Designing a nanobody against a helical face of DnaJ

How can one binder suit a surface that mixes greasy, polar and charged side chains? This site on the bacterial molecular chaperone DnaJ sets hydrophobic Phe8, Leu11, Leu20 and Phe21 beside polar Ser24 and Gln27 and charged Arg4, Lys49 and Asp51. A binder must cover the first group without stranding the others away from water. All structures and binding outcomes here come from computation, not measurement.

Target sequence: MTKRSETFLSLVHSDPANPLFRFSLGQCLLQEGKAQDALIHLEKAAAAKADWMMPKILLGKCYLALGQKEPAKVVLQEALQCAVSQGHEDPEAELRVLLSQL

Starting nanobody: QVQLQESGGGLVQAGGSLRLSCAASGSIFRIDIMGWYRQAPGKEREQVAGINSYGATLYADSVKGRFTISRDNDTVYLQMNSLKPEDTAVYYCAAVAEGRDRPGTAQRYWGQGTQVTVSS

Co-folded model of the target and the binder:
Amino acid sequence: MTKRSETFLSLVHSDPANPLFRFSLGQCLLQEGKAQDALIHLEKAAAAKADWMMPKILLGKCYLALGQKEPAKVVLQEALQCAVSQGHEDPEAELRVLLSQL
Amino acid sequence: QVQLQESGGGLVQAGGSLRLSCAASGSIFRIDIMGWYRQAPGKEREQVAGINSYGATLYADSVKGRFTISRDNDTVYLQMNSLKPEDTAVYYCAAVAEGRDRPGTAQRYWGQGTQVTVSS
Repeated sequence: MTKRSETFLSLVHSDPANPLFRFSLGQCLLQEGKAQDALIHLEKAAAAKADWMMPKILLGKCYLALGQKEPAKVVLQEALQCAVSQGHEDPEAELRVLLSQL
Repeated sequence: QVQLQESGGGLVQAGGSLRLSCAASGSIFRIDIMGWYRQAPGKEREQVAGINSYGATLYADSVKGRFTISRDNDTVYLQMNSLKPEDTAVYYCAAVAEGRDRPGTAQRYWGQGTQVTVSS
């Protein structure tokens, strides 16, 4: 049985510029508790599309898992801006709570 | 072995809508990504939309706001609204999946394609 992270790593190797493959790898690694390994992939996914909210949220959570509050605040505030401008009410509420705790 | 079967293509006037479906079948252990690609005559195949196993989606800029990808189990859908002549292409379903006949090996599978033609 192949780990899902091994599958996504293979996809990223075959198409390094595909933002969904990159994000999926980062998301999977974070779910596996490998925040340090996930960091570079979530950074690349967040950079690939400026208006893409989800990588910013996961990147922020990744920074928090690594104890890096300042970068986490920055990217989570960017995610909040995406949520507000794009009308994502549930993520907006969750982000406001998360940011209040930092 | 995993097979993908598209349906829902056809001829539609500009401004209209179509809904594509793609069912994955066979001896499937796990599907990690599903998505839609398209290829117009004389152009390279391009990714239109994708959805991963966690529900995260991504769209090509040319279809953002007009197309919506969704997934229900082993079936992926593409709702195409406000269609333009530029959307005319063969649309291909794609999946990255692990079949039970090849454990430990995820592969990319392609459907045979369905023609979408948008007339002006």

Numbering is sequential along each chain, with no antibody scheme. Substituted residues always belong to the nanobody, and the residues they touch belong to the target. Each variant is built from and compared with the best design so far.

What happens with tyrosine in place of Asp32 and threonine in place of Ala106? Asp32, in CDR1, forms a salt bridge with Arg4 and rests against Thr7 and Phe8; Ala106, in CDR3, touches Thr7.

Result: The pair is predicted to be tolerated, and the starting design stays. The packing persists without the salt bridge, which suggests that this charge pair is replaceable.

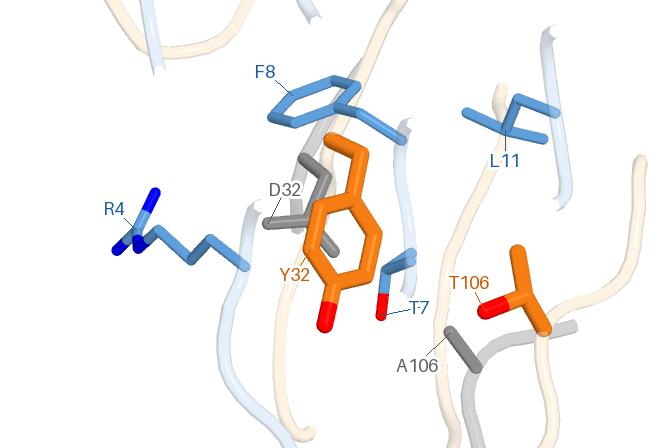
Tyr32 and Thr106 with target Arg4, Thr7, Phe8 and Leu11; in close-ups, old side chains are gray, new ones orange and target residues blue. Each close-up shows one of several predicted models, with close polar atoms joined by dashes; a bond that most other predictions lack is treated as absent in the text.

What about serine in place of Arg30, phenylalanine in place of Tyr54 and lysine in place of Arg108? Arg30 lies against the like-charged Arg4 and hydrogen-bonds to the Thr2 backbone. Tyr54, in CDR2, covers Gln27, Cys28 and Gln31, and Arg108 meets Phe21.

Result: This variant underperforms in silico. Phe54 and Lys108 keep their predecessors' partners, but Ser30 has no lasting contact, making it the likeliest cause.

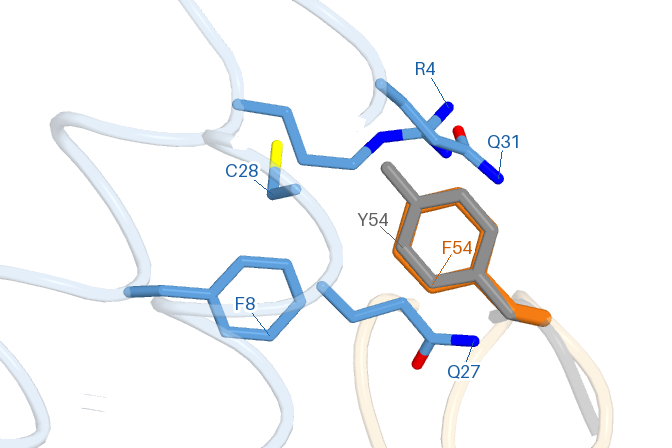
Phenylalanine in place of Tyr54, with target Arg4, Phe8, Gln27, Cys28 and Gln31.

How does the design respond to tryptophan in place of Asn52 and leucine in place of Glu98? Asn52, in CDR2, hydrogen-bonds to Ser24 and Gln27, while Glu98 grazes Met1 and Thr2.

Result: The change is predicted to be severely damaging. No reliable binding arrangement emerges; a bulky indole may not fit where the small amide sat.

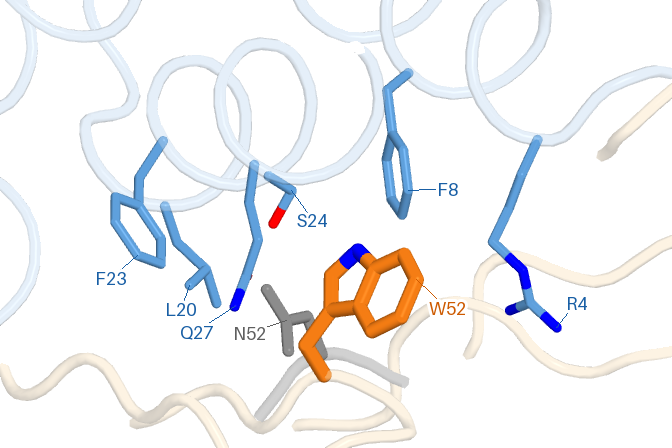
Tryptophan in place of Asn52, overlaid on the earlier pose, with target Arg4, Phe8, Leu20, Phe23, Ser24 and Gln27.

What follows from tyrosine in place of Arg30, glutamate in place of Ser53 and asparagine in place of Gly104? Arg30 contacts Thr2 and Arg4, Ser53 hydrogen-bonds to Arg4, and Gly104 brushes Thr2.

Result: The set is predicted to diminish binding. Tyr30 still meets Arg4, Glu53 pairs with that charge, and Asn104 touches Thr2. Hydrogen bonds to Thr2 and Asn18 disappear, so new salt bridges may not repay what is lost.

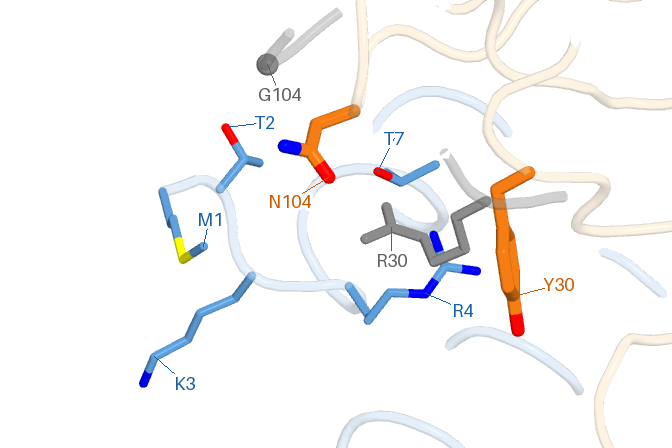
Tyr30 and Asn104, with target Met1, Thr2, Lys3, Arg4 and Thr7.

What is the effect of glutamate in place of Asp32 and phenylalanine in place of Tyr54? Asp32 pairs with Arg4 beside Thr7 and Phe8; Tyr54 lies over Gln27, Cys28 and Gln31.

Result: The variant outperforms the starting design in silico, and both substitutions carry forward. Glu32 keeps the salt bridge, while Phe54 adds packing against Arg4 and Phe8. The longer acid and the ring without its hydroxyl may fit better together, since Phe54 did not gain these contacts alongside Asp32.

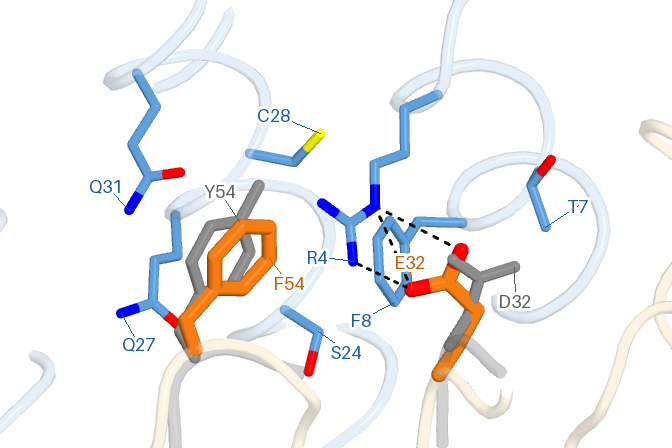
Phe54 and Glu32, with target Arg4, Thr7, Phe8, Ser24, Gln27, Cys28 and Gln31.

In CDR3, what about phenylalanine in place of Val96, valine in place of Thr105 and lysine in place of Arg108? Val96 touches Leu11 and Phe21, Thr105 has no regular partner, and Arg108 meets Phe21 and forms a salt bridge with Asp15.

Result: The combination is predicted to be advantageous and becomes the best design so far. Phe96 lies against Leu11 and Phe21, while Val105 and Lys108 make no persistent contact. Fuller coverage of that hydrophobic patch is a plausible reason.

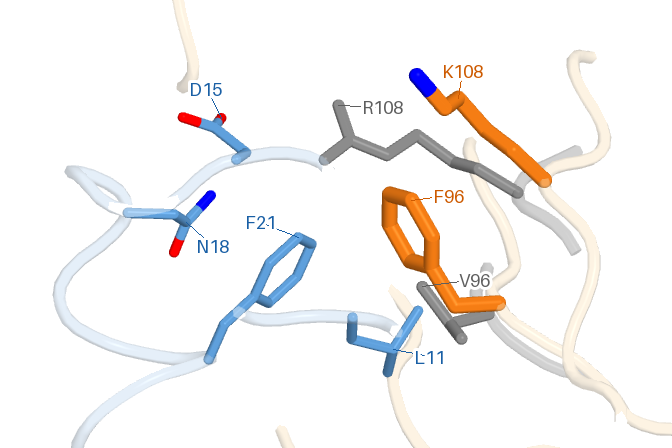
Phe96 and Lys108, with target Leu11, Asp15, Asn18 and Phe21.

What comes of threonine in place of Glu32, methionine in place of Leu58 and aspartate in place of Tyr59? Glu32 engages Arg4 and Phe8. Leu58, in CDR2, nestles against the target's Pro19, Leu20, Lys49 and Trp52, and Tyr59 skims Lys49.

Result: Predicted binding is essentially unchanged, so nothing is adopted. Thr32 trades the salt bridge for packing on Thr7, Phe8 and Leu11, Met58 keeps leucine's partners, and Asp59 makes a backbone hydrogen bond with Lys49. Gains and losses may balance.

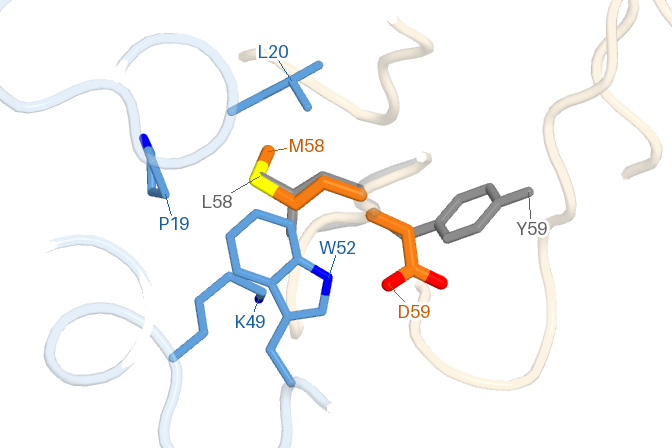
Met58 and Asp59, with target Pro19, Leu20, Lys49 and Trp52.

How do phenylalanine in place of Ile33, methionine in place of Phe54 and leucine in place of Tyr59 fare? Ile33, in CDR1, touches Phe8, Leu11, Leu20 and Phe21. Phe54 spans Arg4, Phe8, Gln27, Cys28 and Gln31, and Tyr59 is marginal.

Result: They are predicted to be tolerated but are not kept. Phe33 retains Leu20 and Phe21, and Leu59 has no stable contact. Met54 covers much of the ring's territory, suggesting that a flexible hydrophobic chain can serve there.

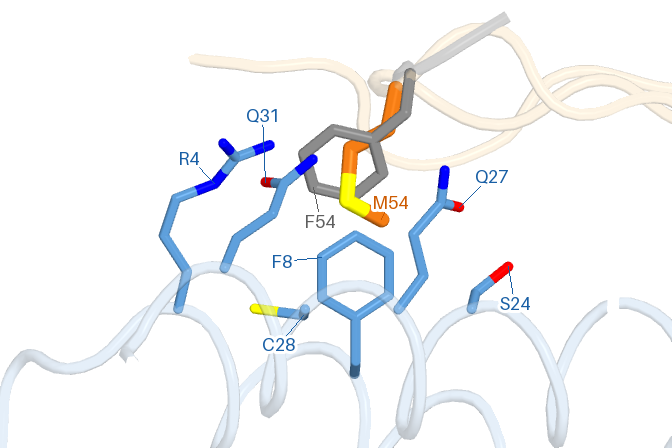
Methionine in place of Phe54, with target Arg4, Phe8, Ser24, Gln27, Cys28 and Gln31.

And methionine in place of Glu32, phenylalanine in place of Ile33 and asparagine in place of Phe54? All three original residues touch Phe8, and Glu32 and Phe54 also meet Arg4.

Result: In silico, this variant underperforms. Met32 cannot form the salt bridge, Phe33 leaves Phe8, and Asn54 reaches only Gln27, through packing and a hydrogen bond. Since earlier variants tolerate Phe33 and loss of the bridge, reduced coverage at position 54 is the leading suspect.

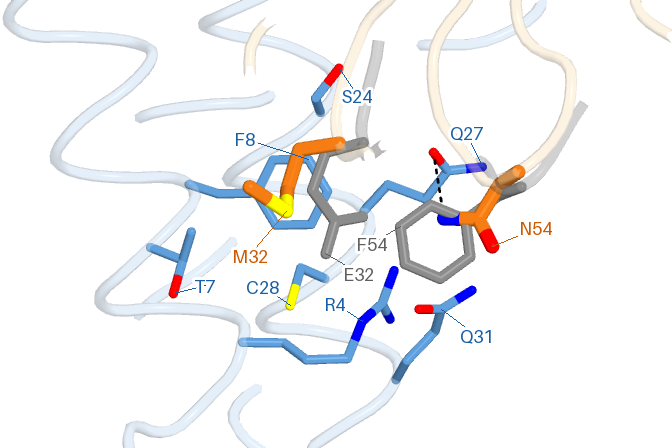
Asn54 and Met32, with target Arg4, Thr7, Phe8, Ser24, Gln27, Cys28 and Gln31.

What happens with threonine in place of Asn52 and tyrosine in place of Glu98? Asn52 bonds to Ser24 and Gln27, and Glu98 now hydrogen-bonds to Thr7.

Result: Predicted binding diminishes sharply. Tyr98 preserves the Thr7 bond, but Thr52 merely touches Leu20, which points to the loss of asparagine's polar contacts.

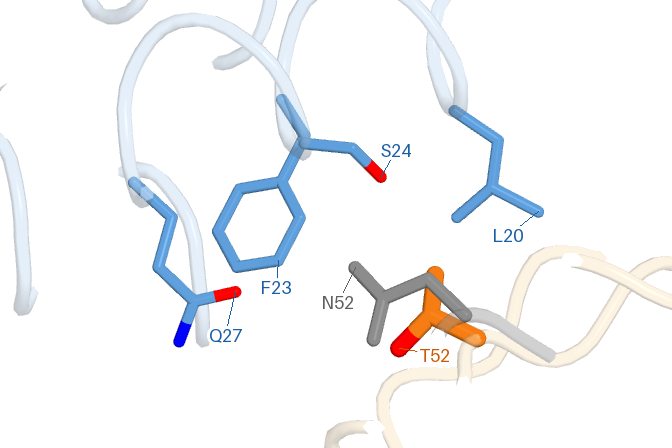
Threonine in place of Asn52, with target Leu20, Phe23, Ser24 and Gln27.

What about glutamine in place of Arg30, which lies against Arg4, and isoleucine in place of Asn52, the partner of Ser24 and Gln27?

Result: The pair is predicted to be highly damaging, and the complex cannot be modelled with confidence. Isoleucine's side chain cannot hydrogen-bond and may leave those polar groups unsatisfied, though Gln30 could contribute.

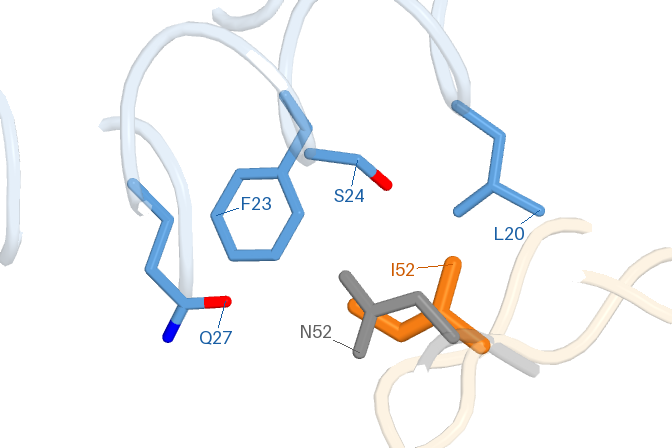
Isoleucine in place of Asn52, with target Leu20, Phe23, Ser24 and Gln27.

How does CDR2 respond to isoleucine in place of Gly50, phenylalanine in place of Ile51 and isoleucine in place of Leu58? Gly50 and Ile51 graze Leu20; Leu58 sits against the target's Pro19, Leu20, Lys49 and Trp52.

Result: The variant underperforms in silico. Ile50 presses on Leu20, Phe51 remains peripheral, and Ile58 keeps leucine's partners. The nanobody's Ile33 loses Phe8, so the added bulk may shift the fit.

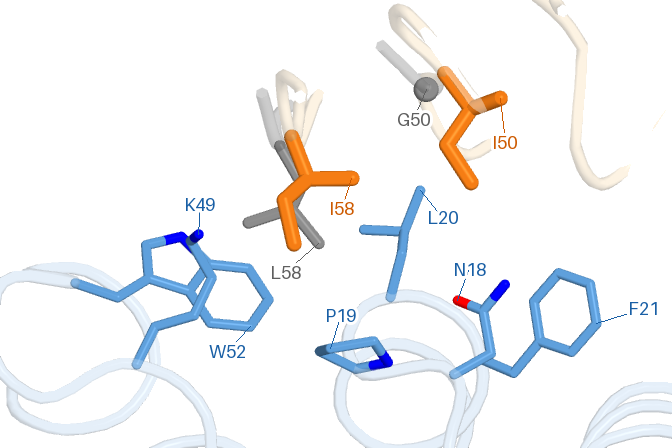
Ile58 and Ile50, with target Asn18, Pro19, Leu20, Phe21, Lys49 and Trp52.

What follows from glutamine in place of Asn52, aspartate in place of Ser53 and leucine in place of Ala106? The original residues contact Ser24 and Gln27, Arg4, and Leu11, respectively.

Result: The set is predicted to diminish binding greatly. Yet Gln52 keeps the hydrogen bonds, Asp53 forms a salt bridge with Arg4, and Leu106 adds Thr7. The contacts explain this poorly, although the longer amide might displace the loop, as Phe54 loses Phe8.

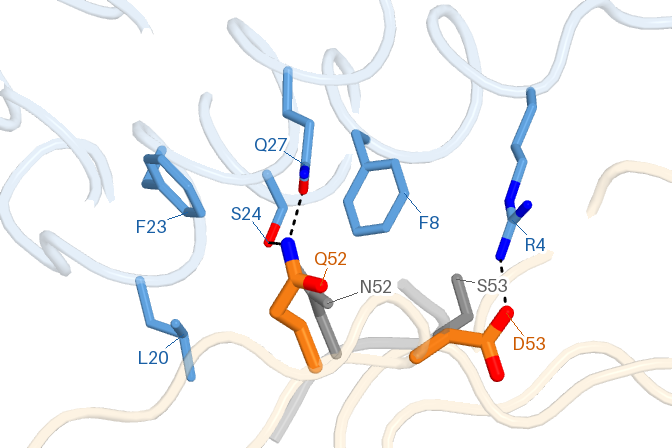
Gln52 and Asp53, with target Arg4, Phe8, Leu20, Phe23, Ser24 and Gln27.

What is the effect of aspartate in place of Glu32 and valine in place of Phe96, both starting residues? Glu32 meets Arg4 and Phe8, and Phe96 covers Leu11 and Phe21.

Result: The reversal is predicted to be damaging. Asp32 keeps the salt bridge but no longer packs against Arg4, and Val96 loses Phe21. Reach probably matters at one or both positions.

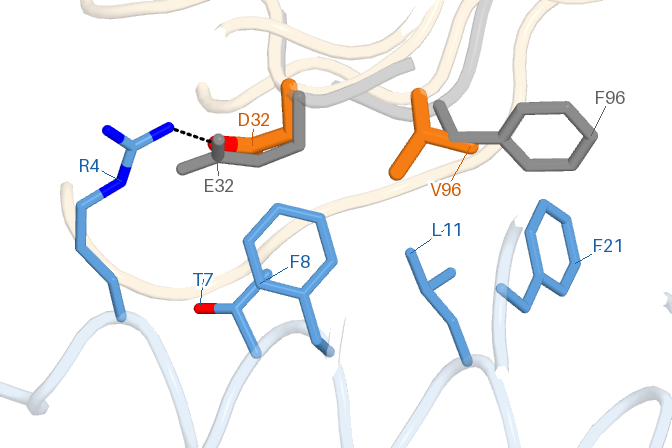
Asp32 and Val96, with target Arg4, Thr7, Phe8, Leu11 and Phe21.

What about aspartate in place of Asn52 and glycine in place of Ala56? Asn52 links Ser24 and Gln27, while Ala56 rests on Phe23.

Result: This variant underperforms by a wide margin in silico. Asp52 bonds only to Ser24, and Gly56 scarcely reaches Phe23. Aspartate has asparagine's size but is charged and lacks its hydrogen-bond donor, which may be costly; the missing methyl group could also matter.

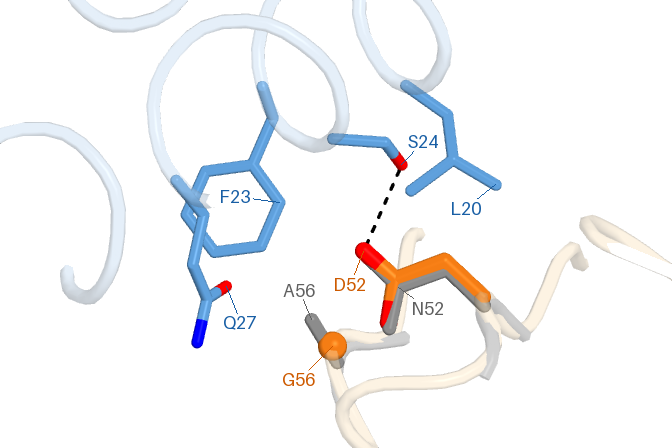
Asp52 and Gly56, with target Leu20, Phe23, Ser24 and Gln27.

How do threonine in place of Leu58 and isoleucine in place of Pro103 fare? Leu58 contacts the target's Pro19, Leu20, Lys49 and Trp52, and Pro103 brushes Lys3.

Result: Both together are predicted to be tolerated, and the best design so far stands. Thr58 holds Leu20 and Trp52, perhaps the contacts that count most here, while Ile103 stays marginal.

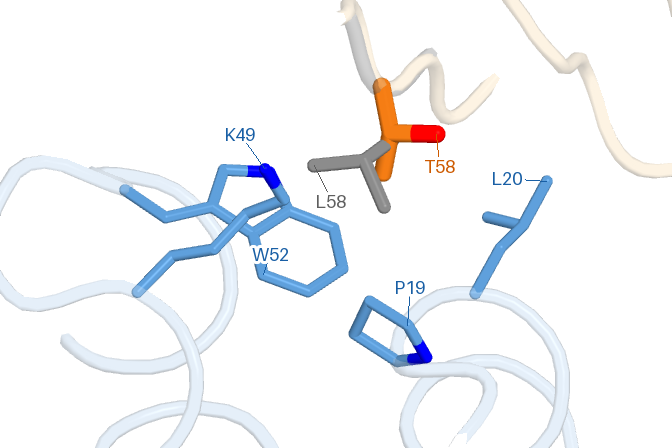
Threonine in place of Leu58, with target Pro19, Leu20, Lys49 and Trp52.

What comes of arginine in place of Phe54 and aspartate in place of Leu58? Phe54 stretches from Arg4 and Phe8 to Gln31, and Leu58 covers the patch around the target's Leu20 and Trp52.

Result: The predicted damage is severe, with no dependable pose. Both substitutions put charge where nonpolar side chains were packed, and Arg54 may also repel Arg4.

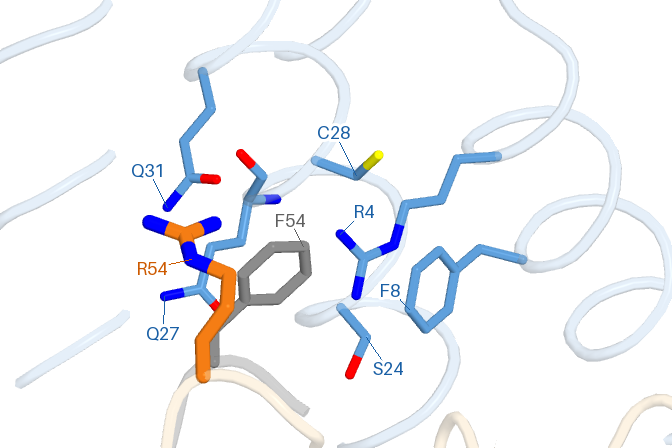
Arginine in place of Phe54, overlaid on the earlier pose, with target Arg4, Phe8, Ser24, Gln27, Cys28 and Gln31.

What happens with leucine in place of Ala97 and valine in place of Asp101, CDR3 residues with no consistent target contact?

Result: The pair is predicted to boost binding and is kept. Leu97 only grazes Thr7, and Val101 has no steady partner. Elsewhere, Gly104 gains a backbone-to-backbone hydrogen bond with Thr7 and Lys108 bonds to Ser14, while Glu98 loses its Thr7 bond. The benefit may come indirectly, through loop shape.

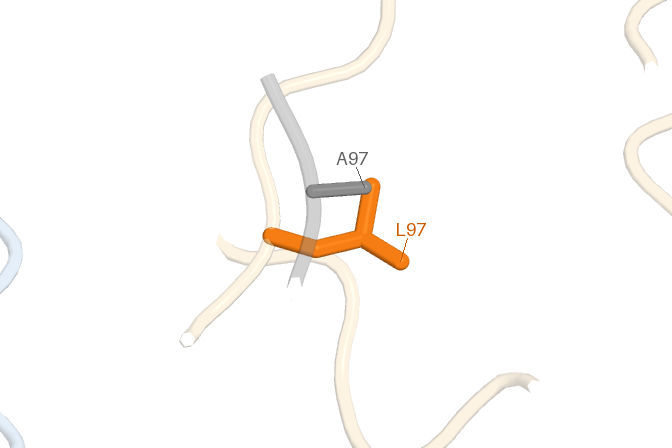
Leucine in place of Ala97, with no target residue near enough to draw.

This variant is the best overall, and it far outperforms the start in silico, with a confidently modelled interface. It carries Glu32, Phe54, Phe96, Leu97, Val101, Val105 and Lys108.

Final nanobody: QVQLQESGGGLVQAGGSLRLSCAASGSIFRIEIMGWYRQAPGKEREQVAGINSFGATLYADSVKGRFTISRDNDTVYLQMNSLKPEDTAVYYCAAFLEGRVRPGVAQKYWGQGTQVTVSS

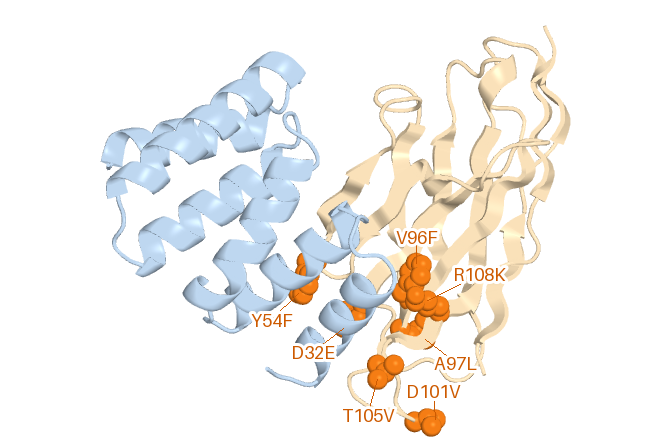
The final complex, with the target pale blue, the nanobody pale orange and side chains that differ from the start as orange spheres.

What does this target want from a binder? Above all, the predictions favor Asn52 facing the target's Ser24 and Gln27. Every variant replacing it fares far worse, although each includes other substitutions. They also favor a large hydrophobic side chain at position 54 reaching Phe8, Phe96 over Leu11 and Phe21, and an uncharged residue such as leucine at 58 against the target's Leu20 and Trp52.

Near the target's Arg4, the predictions favor keeping Arg30 and Ser53, with Glu32 a good but replaceable partner. CDR3 residues that make little contact are also worth varying. The models argue against charge at 54 and 58 together, added bulk at 50 and 51, and acids at 53, where variants fare worse despite a new salt bridge.